The surface this nanobody covers is helical, with acidic side chains lying beside aromatic and aliphatic ones. It belongs to an RNA polymerase sigma-70 region 2 domain-containing protein from Mucilaginibacter.

Target sequence: MASILLSNDNLLKAIRAKSRVGAEALYDQYAKVLSLAIFRIVRDRELTDTLLEETFHQIWDDAVQYNEHETPLLAWMLGIAKNLALQQTTVIKTETTESVILEFKLA

Starting binder: QLQLVESGGGLVQAGGSMRLSCAASGFSASTRVGWHRQAPGKQRELVAKIGVVTISYDDSVKGRFTISRDNTKNTVYLQMNSLKVEDTAVYYCAASYFSRGVFDRYWGQGTQVTVSS

This is the structural model for those sequences.
């Protein structure tokens, strides 16, 4: 498994261009740190893996709108990861006869 | 492999409501599903998306549209209320995956929504 190291500027350009190299570099460079941040919140390996995939998907979709002059790239990505993880820990579960209604205070 | 079929479109009067469905052969737990629309002469734009724990909406539809998911039926819904003429478009569902550095997206064929005044 090749390690692809891109500068933050080149990584951002690659993910905005939706390139395969961008997806691979994003994962290779940031999967471990984002996974650890998520795991510290949810303490569940399988849920962490799911939320990591959601995190990368959101980074991928939102990269065009991300403002690199306002927030450092890692801080922005950590914010996404932590927000998704915290939404899982703030779920309200009803005891009615039905499925759990999950309401998140964040949009 | 993954087949997406949209349904529920048609003609509706302004102020009315309509529900679109996107049925698939199978969604995984990490599948993100989005509704996009393309009005005549315009580019396709994201309207709403739903993931495992996230829901988001374009500003133009917030408060009027609701996306929801029924994993037992492998179906995602878009409830559209308070419809306006500018909501007229072909609506597409899309399923997206980002797994181990690989990104894939699959599209349905689209369903026409026409809002008349």
């Amino acid at each position: 498994m090749a390690s692809i190291l891109l500068s933050n500027d080149n990584l951002l350009k690659a993910i905005r261009a939706k390139s395969r190299v961008g997806a691979e570099a994003l994962y290779d460079q940031y999967a471990k740190v984002l996974s650890l941040a998520i795991f510290r919140i949810v303490r569940d390996r399988e849920l962490t893996d799911t939320l990591l995939e959601e995190t990368f998907h959101q980074i991928w979709d939102d990269a065009v709108q991300y403002n690199e002059h306002e927030t450092p790239l890692l801080a922005w990505m950590l914010g996404i990861a932590k927000n998704l993880a915290l939404q899982q820990t703030t779920v309200i579960k009803t005891e009615t006869t039905e499925s759990v209604i999950l309401e998140f205070k964040l949009a | 492999q993954l087949q997406l079929v949209e349904s529920g479109g048609g003609l509706v009067q302004a102020g009315g409501s309509m529900r679109l469905s996107c049925a698939a052969s199978g969604f995984s737990a990490s599948t993100r599903v989005g509704w996009h629309r393309q009005a005549p002469g315009k580019q396709r734009e994201l309207v709403a998306k739903i993931g495992v724990v996230t829901i988001s909406y374009d500003d133009s539809v917030k408060g009027r549209f609701t996306i929801s998911r029924d994993n037992t039926k492998n179906t995602v819904y878009l409830q559209m209320n308070s419809l306006k003429v500018e909501d007229t478009a072909v609506y597409y569902c899309a399923a997206s995956y980002f797994s181990r550095g690989v990104f894939d997206r699959y599209w349905g064929q689209g369903t026409q929504v026409t809002v008349s005044s």

All structures and outcomes here are computed predictions, plausible but untested by experiment. Numbering is sequential along each chain, and residues are the binder's unless marked as the target's.

Initially, CDR1 meets target E53, E54 and H57, CDR2 bonds to target E54 and D61, and CDR3 lies against the aromatic patch. Each candidate is made from the parent sequence, the best design so far.

With S30->E + R100->Y in place, the binder is predicted to underperform the parent sequence. In the parent, S30 hydrogen-bonds to target E53 and R100 rests on target Y27. The candidate cannot be placed reliably, so repulsion between the glutamates is only a possible cause.

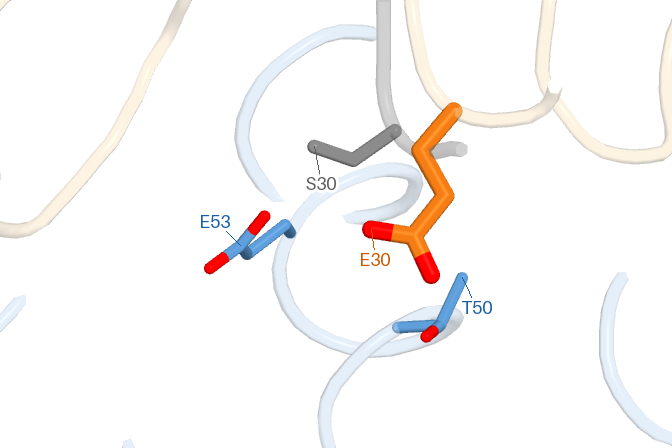
S30->E overlaid on the parent's pose near target T50 and E53, with the old side chain gray, the new one orange and target residues blue. Each close-up shows one of several predicted models, with close polar atoms joined by dashes; the text counts only contacts that most of the models share.

Our model suggests that V52->Y + G101->D leaves recognition of the target about unchanged. In CDR2, tyrosine keeps valine's backbone bond to target E54 and extends to target L47, L51 and Q88, while position 101 stays peripheral. The extra contact brings no net gain, so the parent stays.

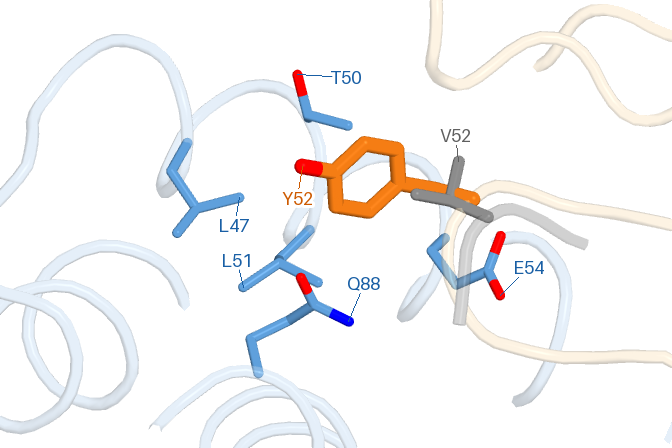
V52->Y among target L47, T50, L51, E54 and Q88.

The R32->I candidate is predicted to bind more avidly than the parent sequence. This CDR1 position trades a salt bridge with target E54 for packing against it, still touching target H57, to which K49 gains a hydrogen bond. Compact nonpolar cover may suit this spot better than a flexible charge. The edit is kept.

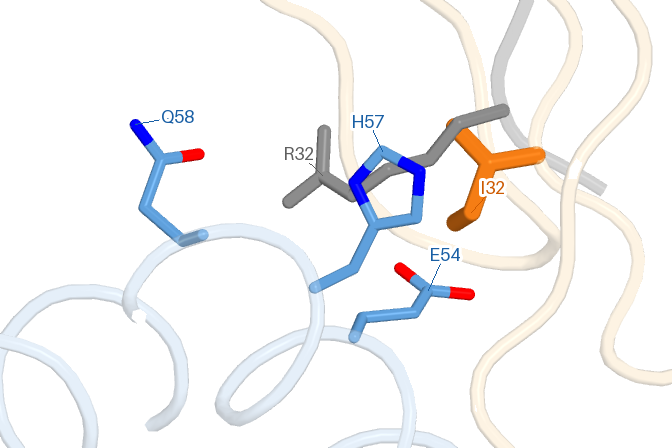
R32->I beside target E54, H57 and Q58.

With F98->L + R100->S in CDR3, the binder is expected to fall behind the parent sequence. F98 spans target A23, L26, F56, H57 and W60, whereas leucine reaches only target F56 and H57. Serine gives up target Y27, so either loss could be responsible.

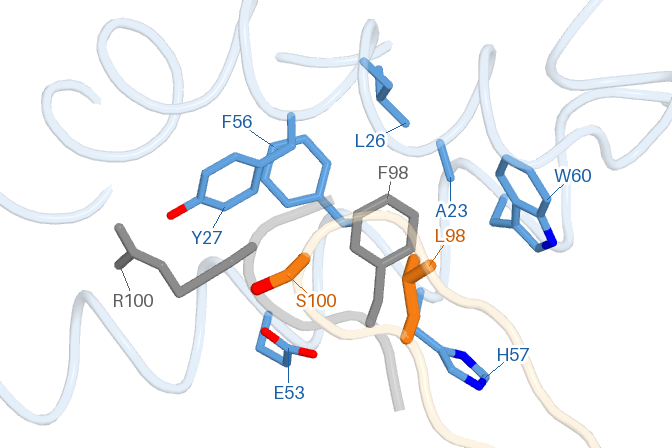
F98->L + R100->S with target A23, L26, Y27, F56, H57 and W60.

Our model suggests that T31->V + Y97->Q greatly enhances recognition. Neither old residue touches the target steadily, nor does V31, and Q97 only grazes target E53 and H57. The contacts do not explain the gain, but both edits are carried forward.

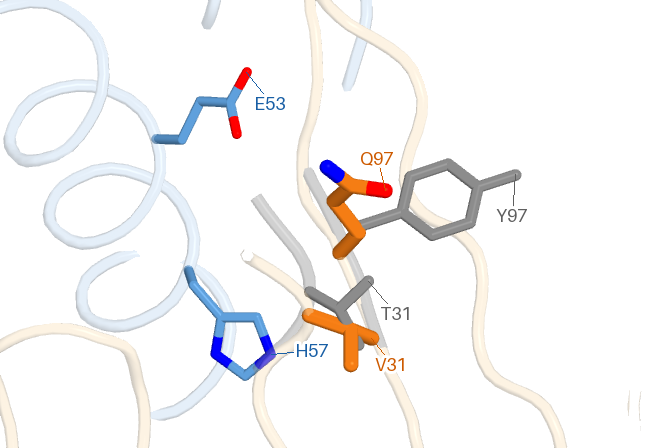
T31->V + Y97->Q near target E53 and H57.

The F98->I candidate is expected to bind far less avidly than the parent sequence. Of the ring's partners, isoleucine retains only target H57, and the pose shifts. This single edit suggests that the patch needs the reach and flat face of a ring as well as hydrophobicity.

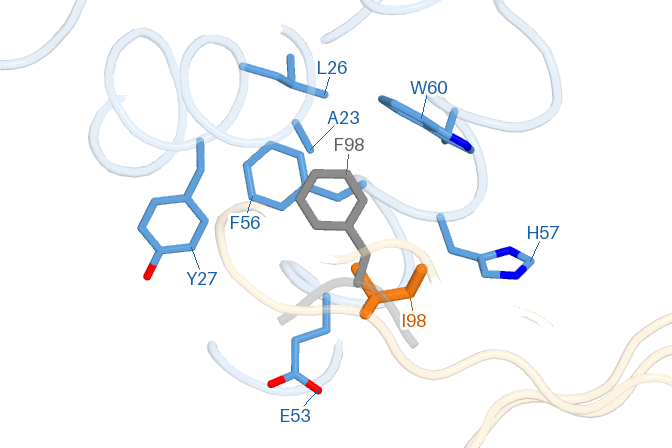
F98->I facing target A23, L26, F56, H57 and W60.

With K49->N + F98->M in place, predicted binding drops far below the parent's. In CDR2, the salt bridge to target D61 becomes a hydrogen bond, and the hold on target H57 goes. Methionine, like leucine, misses target A23, L26 and W60. Both edits may contribute.

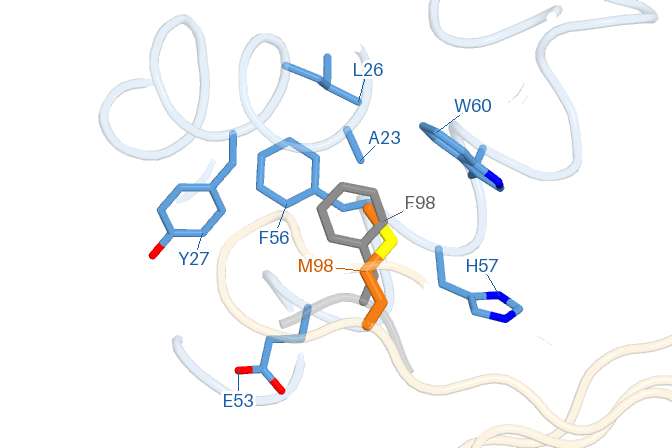
F98->M with target A23, L26, F56, H57 and W60.

Our model suggests that V53->S + G101->Y hinders recognition. Serine leaves target L51 and hydrogen-bonds to target Q88 and the backbone of target L84. Tyrosine adds packing around target Y27 but loses the backbone bond that glycine now makes to target E24. New polar contacts may not repay the cost of shedding water.

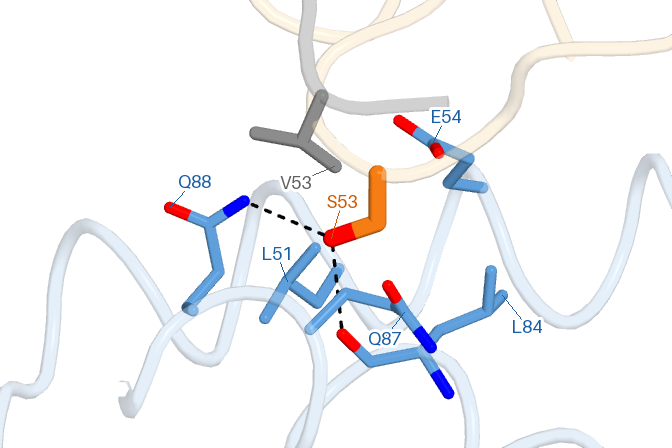
V53->S among target L51, E54, L84, Q87 and Q88.

The S96->M candidate is expected to bind much more weakly than the parent sequence. Serine in CDR3 hydrogen-bonds to target H57, which methionine merely brushes, and F98 loses target L26. A small polar group seems to fit where a long side chain disturbs its neighbours.

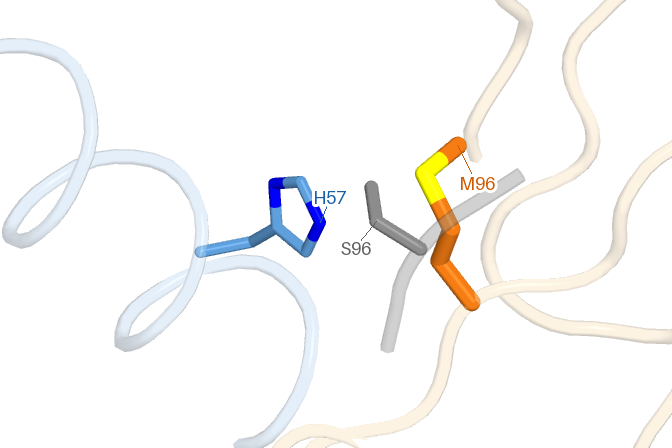
S96->M beside target H57.

With V52->I + G101->A, the binder is predicted to underperform the parent sequence by a wide margin. Isoleucine preserves valine's contacts. Alanine touches target E24 and Y27, but the backbone bond to the former disappears and R100 leaves the latter. The loop may need glycine's flexibility, though the edits are not separated.

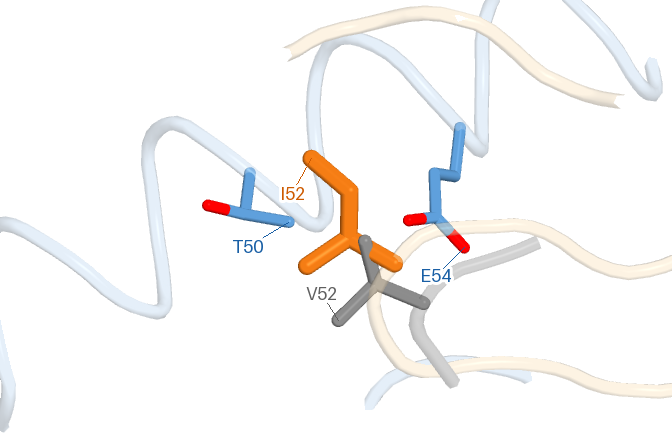
V52->I beside target T50 and E54.

Our model suggests that R100->Y + F103->W weakens recognition. Position 100 still lies on target Y27, and position 103 on target H57 and W60. These unchanged partners leave the decline unexplained.

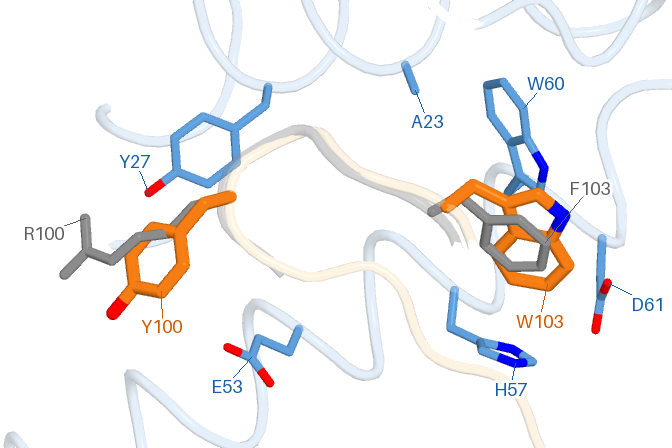
R100->Y + F103->W near target Y27, H57 and W60.

The S96->L + F103->Y candidate is predicted to bind far less avidly than the parent sequence. No dependable pose emerges, so its contacts are unknown. Leucine cannot reproduce serine's side-chain hydrogen bond to target H57, which fits the methionine result, but the hydroxyl added at 103 could also matter.

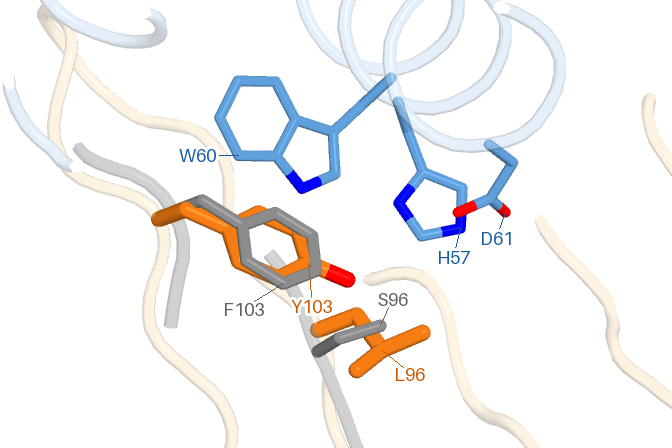
S96->L + F103->Y with target H57, W60 and D61.

With F98->T + G101->Y in place, modelled binding is far poorer than the parent's. Threonine abandons the aromatic patch and only skims target E53. Tyrosine lies against target E24 and Y27 without glycine's backbone bond, so CDR3 apparently loses two supports at once.

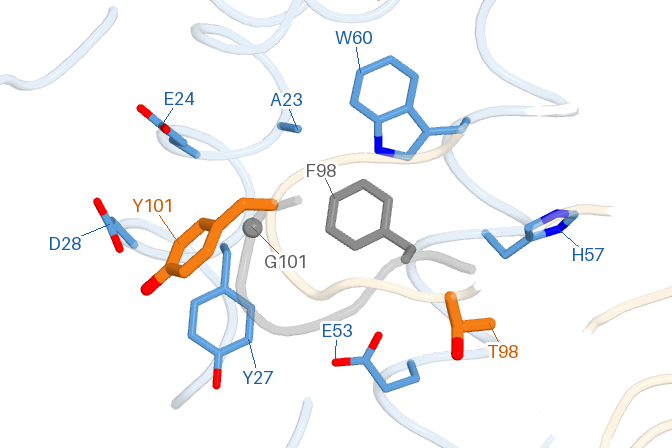
F98->T + G101->Y near target E24, Y27, E53, H57 and W60.

Our model suggests that I32->H + Q97->R hinders recognition. Histidine keeps isoleucine's partners and adds a hydrogen bond to target E54, but T54 loses its backbone bond to that glutamate. R97 hardly reaches target H57. The new bond may come at the expense of CDR2's grip.

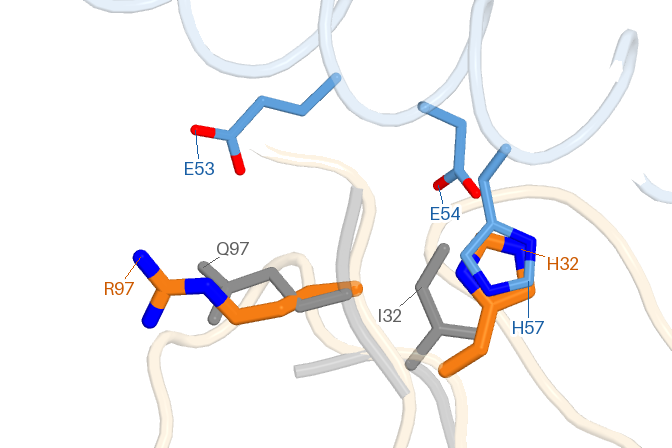
I32->H + Q97->R beside target E53, E54 and H57.

The S99->V + D104->S candidate is predicted to bind more tightly than the parent sequence. Valine packs against target E53 where serine hydrogen-bonded, and S28 in CDR1 now bonds to that glutamate. Position 104 makes no lasting contact either way, though removing a negative charge may help against an acidic target. Both edits are kept.

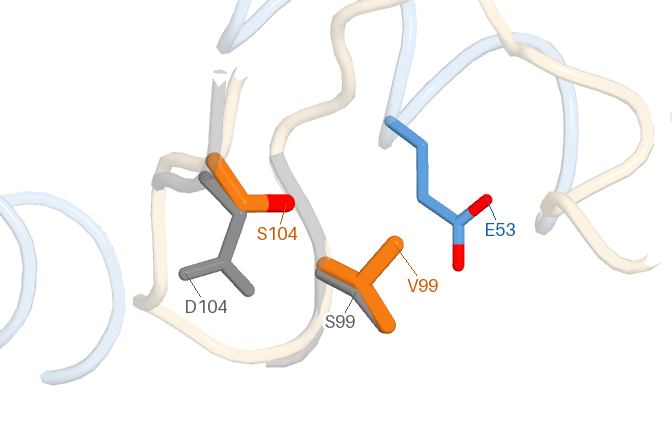
S99->V + D104->S with target E53.

With V33->I + S56->Y in place, the binder is predicted to outbind the parent sequence. These CDR1 and CDR2 positions have no persistent target contact before or after, so the benefit is presumably indirect. Both edits are carried forward.

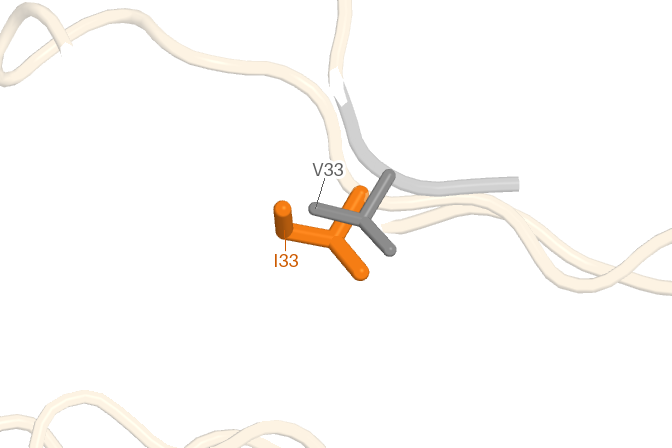
V33->I, with no target residue close enough to draw.

Our model suggests that T54->R + Q97->D severely hinders recognition. Arginine gains a salt bridge to target D61 but gives up threonine's side-chain hydrogen bond to target E54. Aspartate puts negative charge beside target E53, and S96 loses its bond to target H57. Repulsion and lost bonds plausibly outweigh the new bridge.

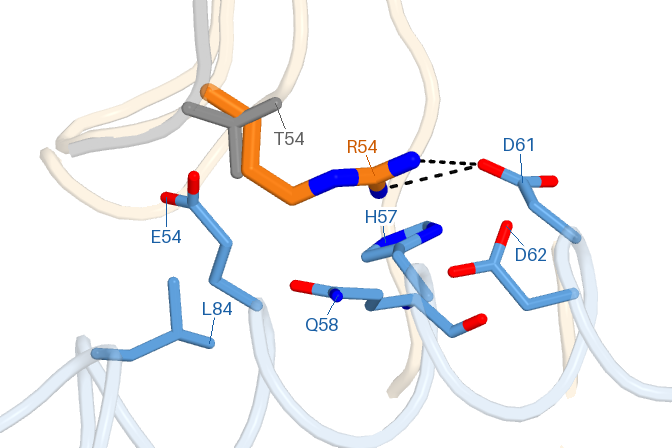
T54->R among target E54, Q58, D61 and L84.

The best design carries T31->V + R32->I + V33->I + S56->Y + Y97->Q + S99->V + D104->S. It is predicted to bind far better than the starting binder, with a confidently modelled interface.

Final binder: QLQLVESGGGLVQAGGSMRLSCAASGFSASVIIGWHRQAPGKQRELVAKIGVVTIYYDDSVKGRFTISRDNTKNTVYLQMNSLKVEDTAVYYCAASQFVRGVFSRYWGQGTQVTVSS

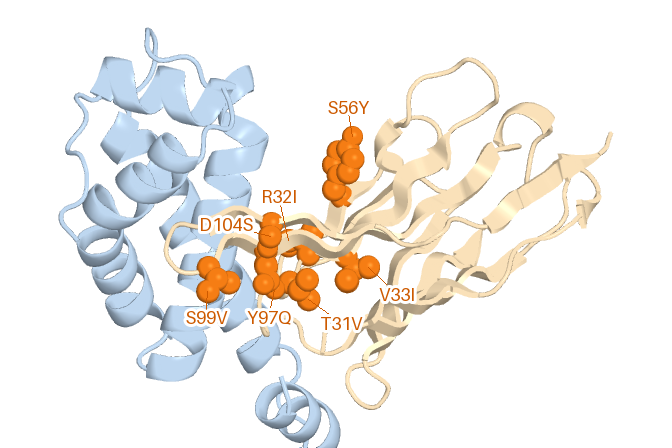
The final complex, with the target pale blue, the binder pale orange and the changed side chains as orange spheres.

The predictions favor a CDR3 that lays phenylalanine 98 across target A23, L26, F56, H57 and W60. Around it they favor a small hydrogen-bonding serine at 96 for target H57, glycine at 101 for the backbone of target E24, and R100 and F103 against the target's rings. Elsewhere they favor nonpolar isoleucine at 32, K49 paired with target D61, and the backbone of residues 52 to 54 holding target E54, helped by the T54 hydroxyl. Target E53 is best met by neutral neighbours, namely S28, S30 and V99.

They disfavor nonaromatic replacements at 98, bulk at 96 and acidic groups near target E53, although much of this evidence comes from paired edits. Added contacts alone are a poor guide, since several candidates gain them without improving, while some of the favored edits scarcely touch the target.